The target was a DUF1488 domain-containing protein from an unclassified Nitratireductor.

Target sequence: MMVLDFPNKARSYDRNRRCVRFLGYDGLFEVSFFVQANALVSTENGINEGELLQVFDGARGTVYDAARKVYARGRQAAYLVTAKDF

Starting nanobody, numbered sequentially like the target: QVQLVETGGGLVQAGGSLRLSCAASGRAVSTLHIAWFRQAPGTEREFVALINTDGNTNYADSVKGRFVISRDNDKNMAYLQMNSLKSEDTAIYYCGADTKGRYLFSPFESHYDYWGQGTQVTVSS

A model of the two together, with the target as the first chain:
Amino acid sequence: MMVLDFPNKARSYDRNRRCVRFLGYDGLFEVSFFVQANALVSTENGINEGELLQVFDGARGTVYDAARKVYARGRQAAYLVTAKDF
Amino acid sequence: QVQLVETGGGLVQAGGSLRLSCAASGRAVSTLHIAWFRQAPGTEREFVALINTDGNTNYADSVKGRFVISRDNDKNMAYLQMNSLKSEDTAIYYCGADTKGRYLFSPFESHYDYWGQGTQVTVSS
């Protein structure tokens, strides 16, 4: 049974990728995730990055469920969660 | 131009269930982010659950697995099914709408621009 968990609550906004970075763990292995800003906000113009990160924090359960779906699709160096993955 | 009316509150014993309704008018519920917040005496409004225009949901950790938000586009209603109720769920429950739609999963009261007047839920031991 796959056990992907998210005990490390660190996250940051990546302006160049327009994503929130976050971390998951498959056992001892750290797994890098990104969620697109446009999966959390309907327009990216004039985004307050602090507000976006607070929205991410309030939606962690929903984001982590989407991340598990993306992770199950196959091995990658880093995983991208898009609006379609929700 | 959106009006929201909550119904379905009342007194219920711990472990019981209750369904709250939010009747929307002025705009189709399918075009709104709808959220439930609650407020106990001496506290700020606390996020409970939302359903956004895409039909996706977000829940506060304290209610996840016990509460289910839904909507009925034909009746222009949103609902909060509350199961396994606890005394700490006692509060006035408010339905809010975000007509601007900027944030798809926002748990923040300030992002909701229309509100109902609330319905009291009291959970007794």

Every structure and binding outcome here came from prediction, and nothing was measured.

## Candidate 1: H33->N

The binder's H33, in CDR1, had no lasting contact with the target. One would expect the H33->N variant to bind more tightly than the starting design, and it became the baseline. N33 made no lasting contact either, so the contacts did not explain the gain.

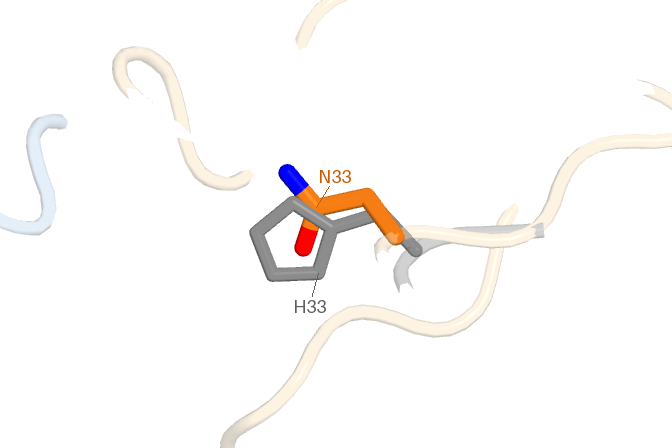
H33->N, with no target residue close enough to draw; close-ups show old side chains in gray, new ones in orange and target residues in blue. Here and below, any dashes link polar atoms that lie close in one sampled model; the description keeps to bonds found in a majority of the models.

## Candidate 2: N56->G, H111->N

N56 in CDR2 rested against the target's F86, while H111 in CDR3 touched and hydrogen-bonded to its E51. With N56->G and H111->N, the binder's predicted hold loosened sharply, and the baseline stayed. No reliable binding pose emerged. Asparagine may have been too short to reach E51, but neither mutation was isolated.

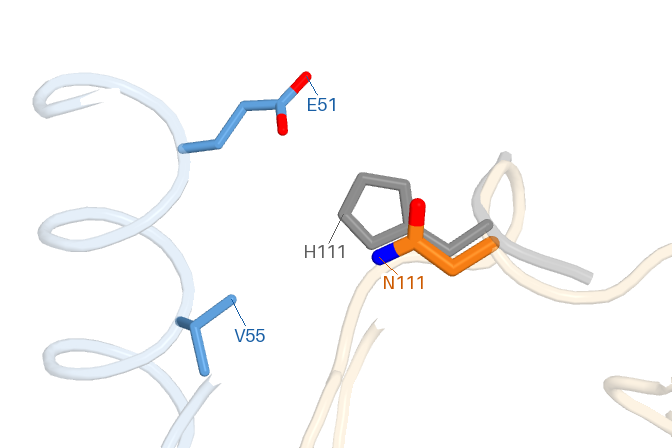
H111->N beside target E51 and V55.

## Candidate 3: P107->D

P107 in CDR3 lay against the target's G58. Given P107->D, the binder was predicted to bind far worse, so proline stayed. The complex could not be modelled with confidence. A helical glycine leaves a shallow patch that probably suited a compact, nonpolar ring better than a charged carboxylate.

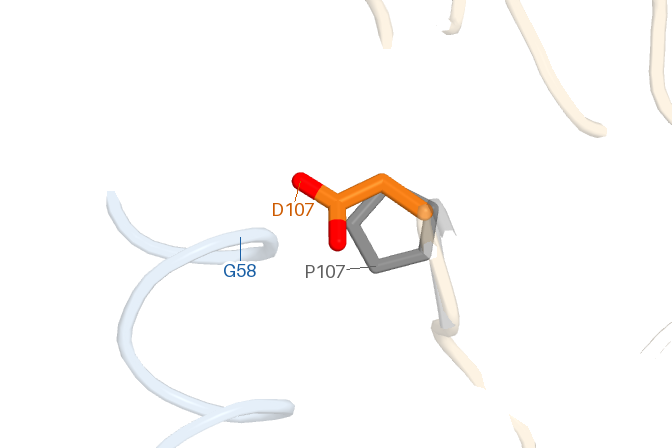
P107->D beside target G58.

## Candidate 4: N56->L

This candidate changed only N56, the neighbor of target F86. N56->L was likely a major setback and was dropped. Leucine ordinarily suits an aromatic partner, and with no trustworthy pose to inspect, the cause remained unclear.

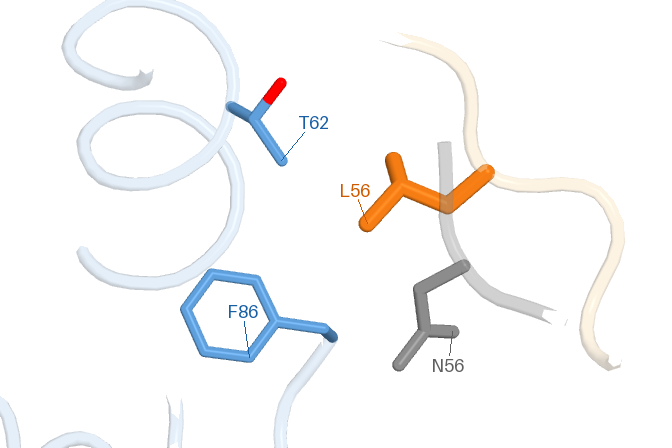
N56->L near target T62 and F86.

## Candidate 5: G101->M, L104->I

In CDR3, the backbone of G101 hydrogen-bonded to target S42. L104 paired backbones with target L40 and leaned on L40 and V41. The binder bearing G101->M and L104->I was predicted to engage the target far less tightly than the baseline, which was kept. Its placement was uncertain. Added bulk at 101 or branching near the backbone at 104 might have disturbed the pairing.

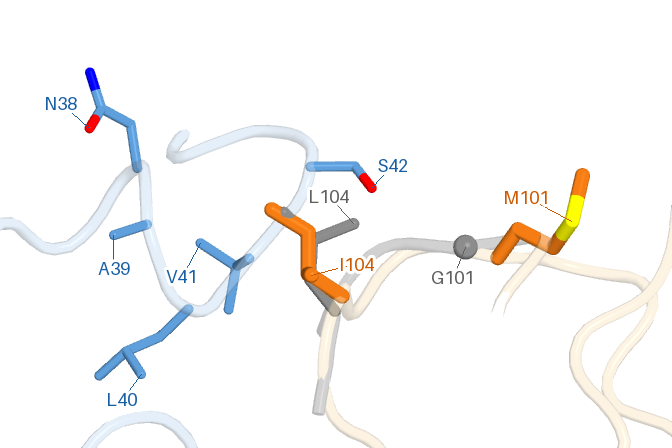
L104->I and G101->M along target residues N38 to S42.

## Candidate 6: N58->Y, Y103->N, L104->W

The binder's N58, in CDR2, touched target A59 and hydrogen-bonded to T62 and the G58 backbone. Y103 in CDR3 covered target V41, E51, L52 and V55 and hydrogen-bonded to E51, while L104 lay along L40 and V41. One would expect this triple variant to bind much more weakly than the baseline, and it was discarded. It had no dependable pose, perhaps because several well-fitted side chains changed size at once.

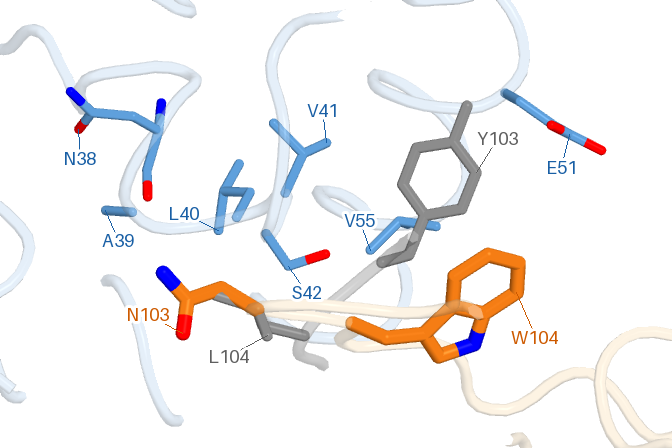
Y103->N and L104->W laid onto the earlier design's pose, near target L40, V41, E51 and V55.

## Candidate 7: V29->I, D54->E

Neither V29 in CDR1 nor D54 in CDR2 held a steady contact with the target. With V29->I and D54->E, the modelled hold tightened, and both joined the baseline. The new residues also lacked steady contacts, so any benefit was presumably indirect and could not be assigned to either alone.

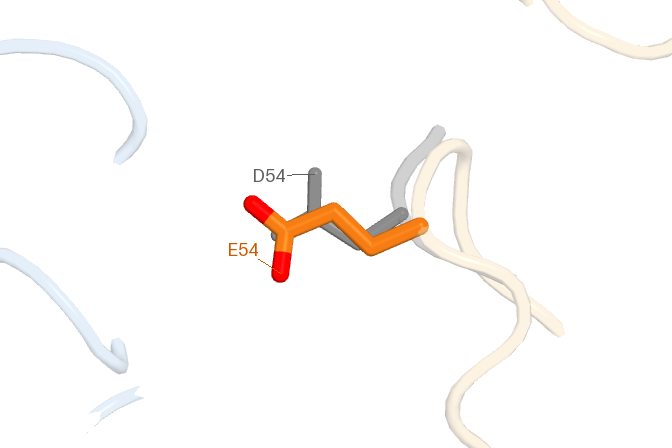
D54->E, with no target residue near enough to show.

## Candidate 8: A28->T, I34->V, Y112->F

A28 and I34 in CDR1 and Y112 in CDR3 had no persistent partners on the target. Given these conservative mutations, the binder was expected to bind far worse, and none was kept. No convincing pose was found. Lost contacts could not account for this, although the original residues may have supported the loops from within.

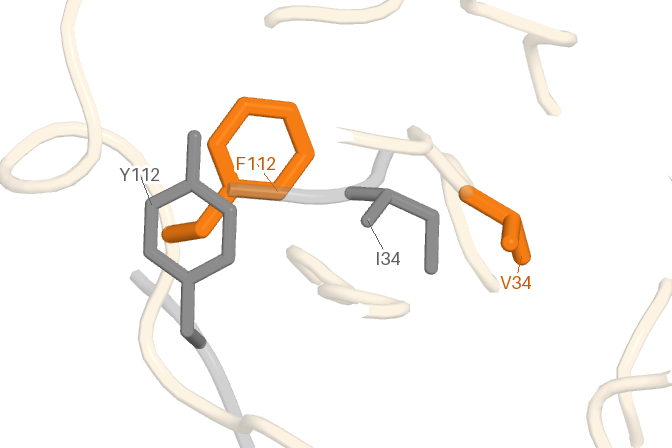
Y112->F and I34->V, with no target residue close enough to draw.

## Candidate 9: Y103->L

Y103 spanned the target's V41, L52 and V55 and bonded to E51. Y103->L was likely a severe setback, so tyrosine stayed. The pose became unreliable. Leucine is hydrophobic too, which suggested that the patch needed something more, such as a broad ring.

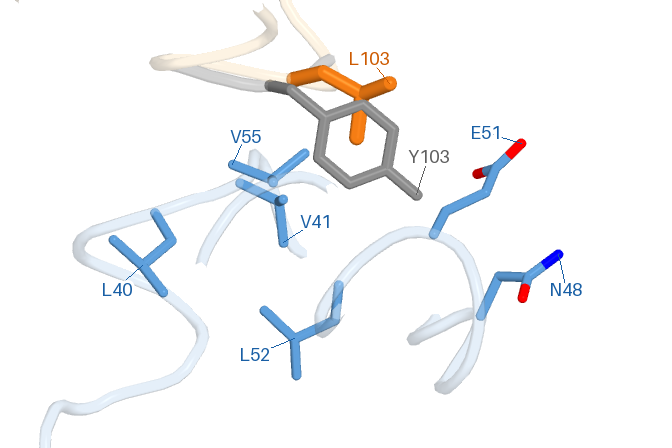
Y103->L among target V41, E51, L52 and V55.

## Candidate 10: Y103->K, S106->W

Y103 occupied that same patch, and S106 in CDR3 only grazed target V55. The binder bearing Y103->K and S106->W was predicted to engage much less tightly than the baseline and was set aside. It could not be placed confidently. Lysine might have attracted target E51 but lacked a flat face, and tryptophan may have crowded the interface.

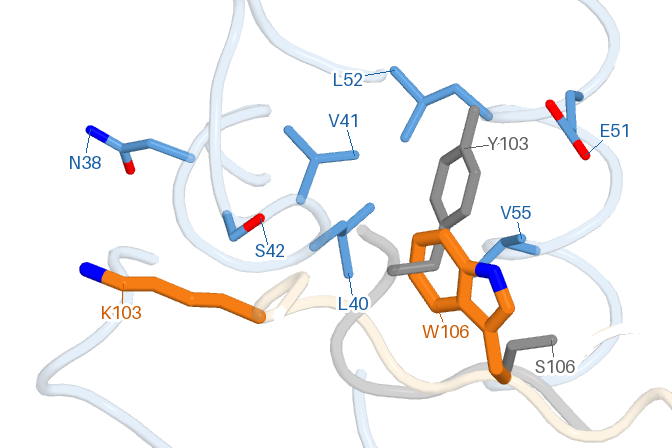
Y103->K and S106->W laid onto the earlier design's pose, near target V41, E51, L52 and V55.

## Candidate 11: L104->K

L104 paired backbones with target L40 and nestled against L40 and V41. One would expect the L104->K variant to bind more tightly than the baseline, which it replaced. K104 kept those contacts and added a hydrogen bond to the target's N38 backbone. Its hydrocarbon stem apparently stood in for leucine while its amine reached a polar partner. Elsewhere, the binder's R102 gained a backbone hydrogen bond to target S42, and its F105 lost contact with L40.

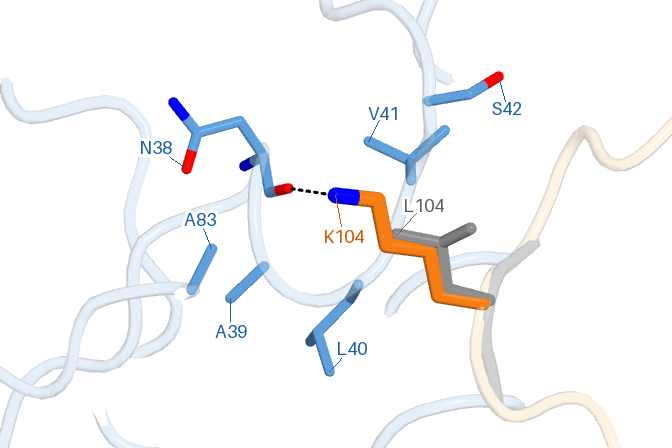
L104->K beside target N38, L40 and V41.

## Candidate 12: N56->G, S110->E

N56 touched target F86, and S110 in CDR3 had no regular partner. With N56->G and S110->E, the predicted hold was essentially unchanged, and the baseline stood. Neither new residue made a steady contact, and the binder's N58 slipped off target A59. Contact between position 56 and F86 thus seemed dispensable in this baseline.

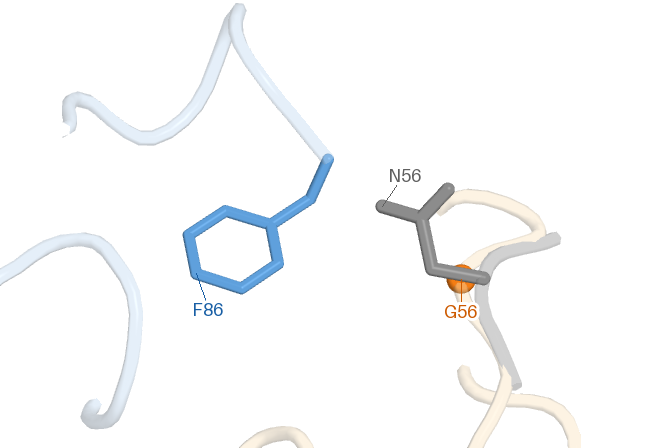
N56->G beside target F86.

## Candidate 13: R102->H

R102 in CDR3 lay against target V41, hydrogen-bonded through its backbone to S42, and reached the backbones of N45 and G46. Given R102->H, the binder was predicted to bind worse, so arginine stayed. H102 retained only the backbone pairing with S42, and the binder's framework residue K64 lost a hydrogen bond to the target's G61 backbone. A short, stiff side chain probably could not stretch along this loop.

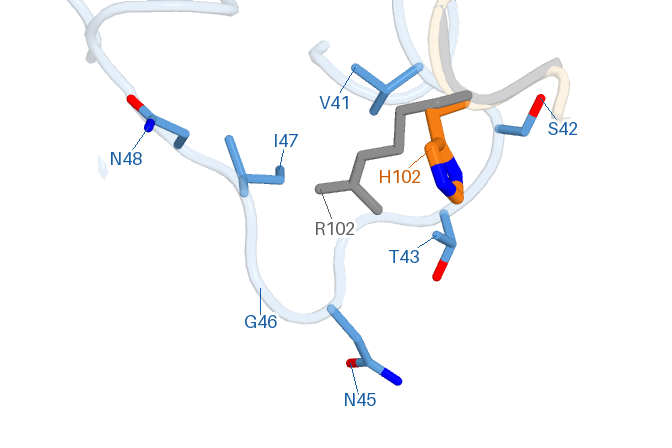
R102->H beside target V41, S42, N45 and G46.

## Candidate 14: N56->L, F108->M

N56 touched target F86, and F108 in CDR3 rested on target Q54 and V55. Together, N56->L and F108->M were likely a setback and were not kept. L56 still met F86, while M108 held only Q54. The binder's P107 picked up V55, and R102 lost a backbone hydrogen bond to S42. Leucine had already fared badly at 56, which made it a suspect here without proving it responsible.

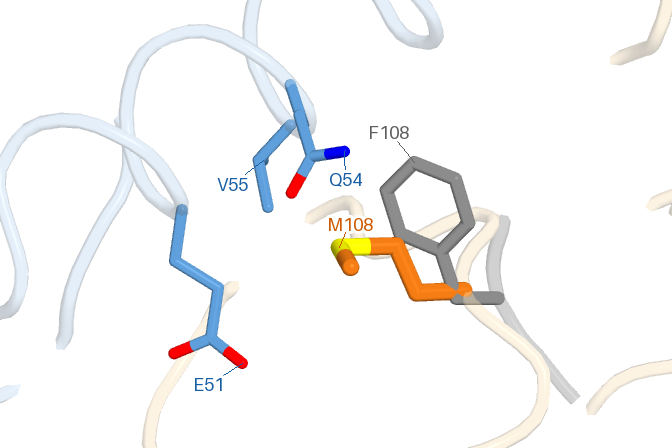
F108->M near target E51, Q54 and V55.

## Candidate 15: T57->N, Y103->W

T57 in CDR2 hydrogen-bonded through its backbone to target T62, and Y103 covered V41, E51, L52 and V55. The binder bearing T57->N and Y103->W was predicted to engage about as tightly as the baseline, which remained. N57 preserved the backbone bond. W103 covered the same patch without hydrogen-bonding to E51, and the binder's K104 lost touch with V41. Aromatic coverage therefore seemed to matter more than tyrosine's hydroxyl.

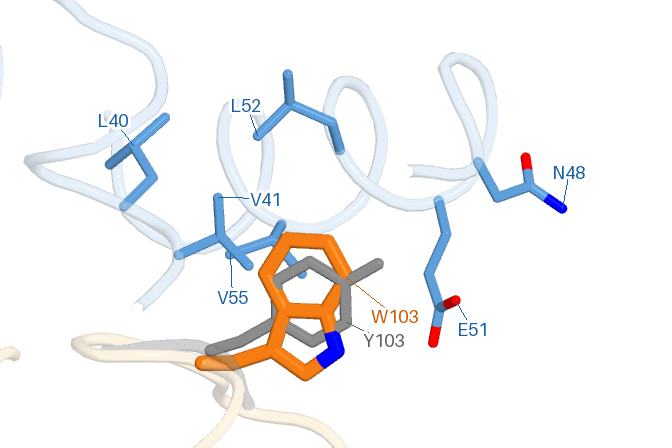
Y103->W among target V41, E51, L52 and V55.

## Candidate 16: H111->Y

H111 sat against target E51 and hydrogen-bonded to it. One would expect the H111->Y variant to bind far more weakly than the baseline, so histidine stayed. Y111 reproduced both interactions, leaving no local explanation. However, the binder's N58 traded its hydrogen bond to target T62 for simple contact, and R102 lost a backbone bond to S42. The larger ring may have nudged the whole binder out of position.

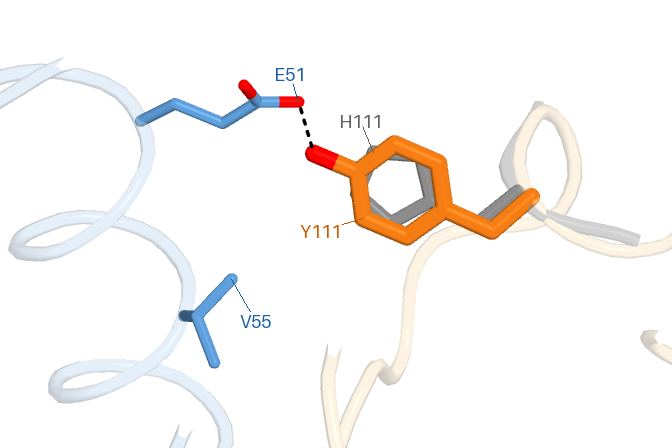
H111->Y beside target E51 and V55.

## Candidate 17: Y103->R, F108->Y

Y103 filled the target patch around V41, E51, L52 and V55, and F108 lay on Q54 and V55. With Y103->R and F108->Y, the computed hold loosened, and both were dropped. R103 formed a salt bridge with E51 and kept V55 but gave up V41 and L52. Y108 left V55, touching target Q54 and G58 and hydrogen-bonding to their backbones. The binder's N58, K64 and R102 also shed contacts. The new polar bonds apparently did not repay these losses.

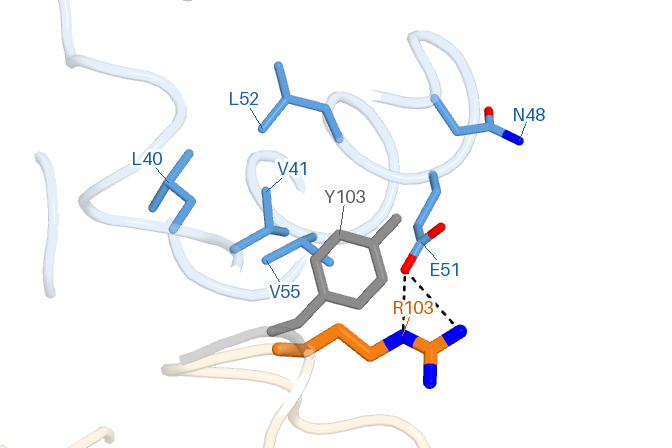
Y103->R among target V41, E51, L52 and V55.

## Candidate 18: Y103->L, F108->Q

The rings of Y103 and F108 both met target V55, with Y103 also covering V41, E51 and L52, and F108 covering Q54. Given Y103->L and F108->Q, the binder was expected to bind much worse, and the baseline stayed. L103 reached only V41 and V55, and Q108 merely brushed Q54. The binder's R102 gained a salt bridge to E51 and K104 met S42, but R102 lost a bond to S42 and H111 its bond to E51. As in candidate 9, leucine probably underfilled the patch.

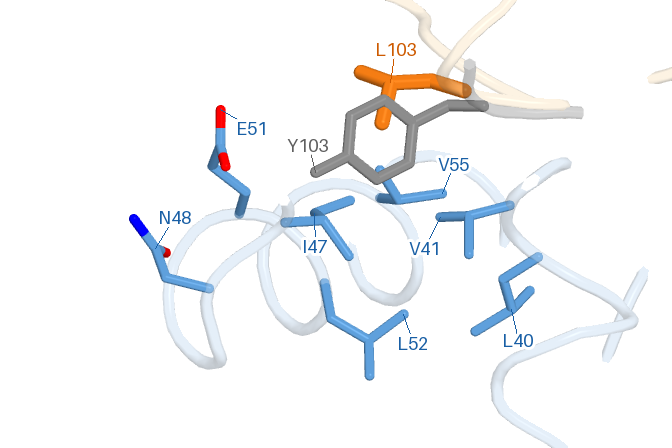
Y103->L near target V41, E51, L52 and V55.

## Candidate 19: Y59->F, R102->K, F108->L

Y59 in CDR2 skimmed target T62. R102 lay along target V41 and bonded to S42, N45 and G46, while F108 rested on Q54 and V55. The combination of Y59->F, R102->K and F108->L was likely an improvement and became the baseline. F59 still only skimmed T62. K102 lost arginine's other hydrogen bonds but kept the S42 backbone pairing and, unlike histidine, the V41 contact. L108 held Q54 while the binder's P107 took over V55. The contacts did not clearly explain the gain, and no single mutation could be credited.

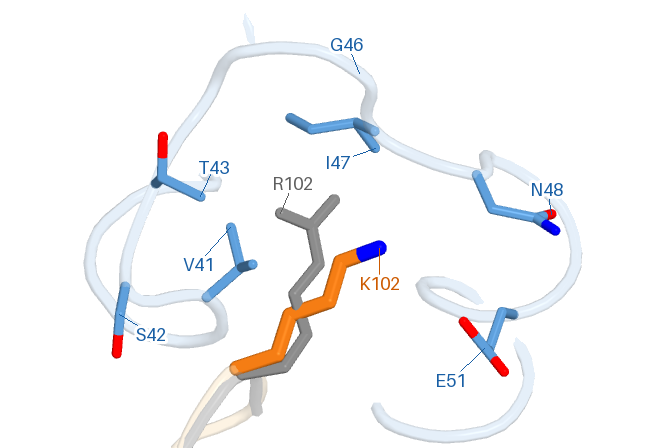
R102->K beside target V41, S42 and G46.

## What the predictions favored

Candidate 19 was the best design overall, with a confidently modelled interface and far stronger predicted binding than the start. It carried V29->I, H33->N, D54->E, Y59->F, R102->K, L104->K and F108->L.

Final sequence: QVQLVETGGGLVQAGGSLRLSCAASGRAISTLNIAWFRQAPGTEREFVALINTEGNTNFADSVKGRFVISRDNDKNMAYLQMNSLKSEDTAIYYCGADTKGKYKFSPLESHYDYWGQGTQVTVSS

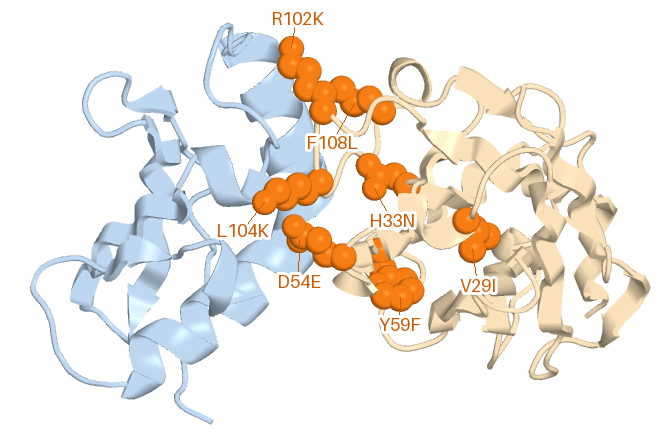
The final complex, with the target in pale blue, the binder in pale orange and side chains that differ from the start as orange spheres.

The predictions favored a CDR3 whose backbone, at 101, 102 and 104, hydrogen-bonded to target L40 and S42. Long, flexible, positively charged side chains suited 102 and 104, lying along V41 and L40 respectively, with K104 also reaching N38. Position 103 called for a large aromatic over target V41, E51, L52 and V55. Proline suited 107 against the target's G58, histidine suited 111 beside E51, and leucine served at 108 against Q54.

The rest of the modelled interface was never varied alone. The binder's F105 met target T62 and F86, its T57 and N58 hydrogen-bonded to T62, and its K64 formed a salt bridge with D65.

The predictions argued against leucine at 56, histidine at 102, aspartate at 107 and tyrosine at 111, and every candidate with a nonaromatic residue at 103 lost ground. Mutations without steady target contacts shifted predicted binding in both directions, so even conservative ones could not be assumed harmless.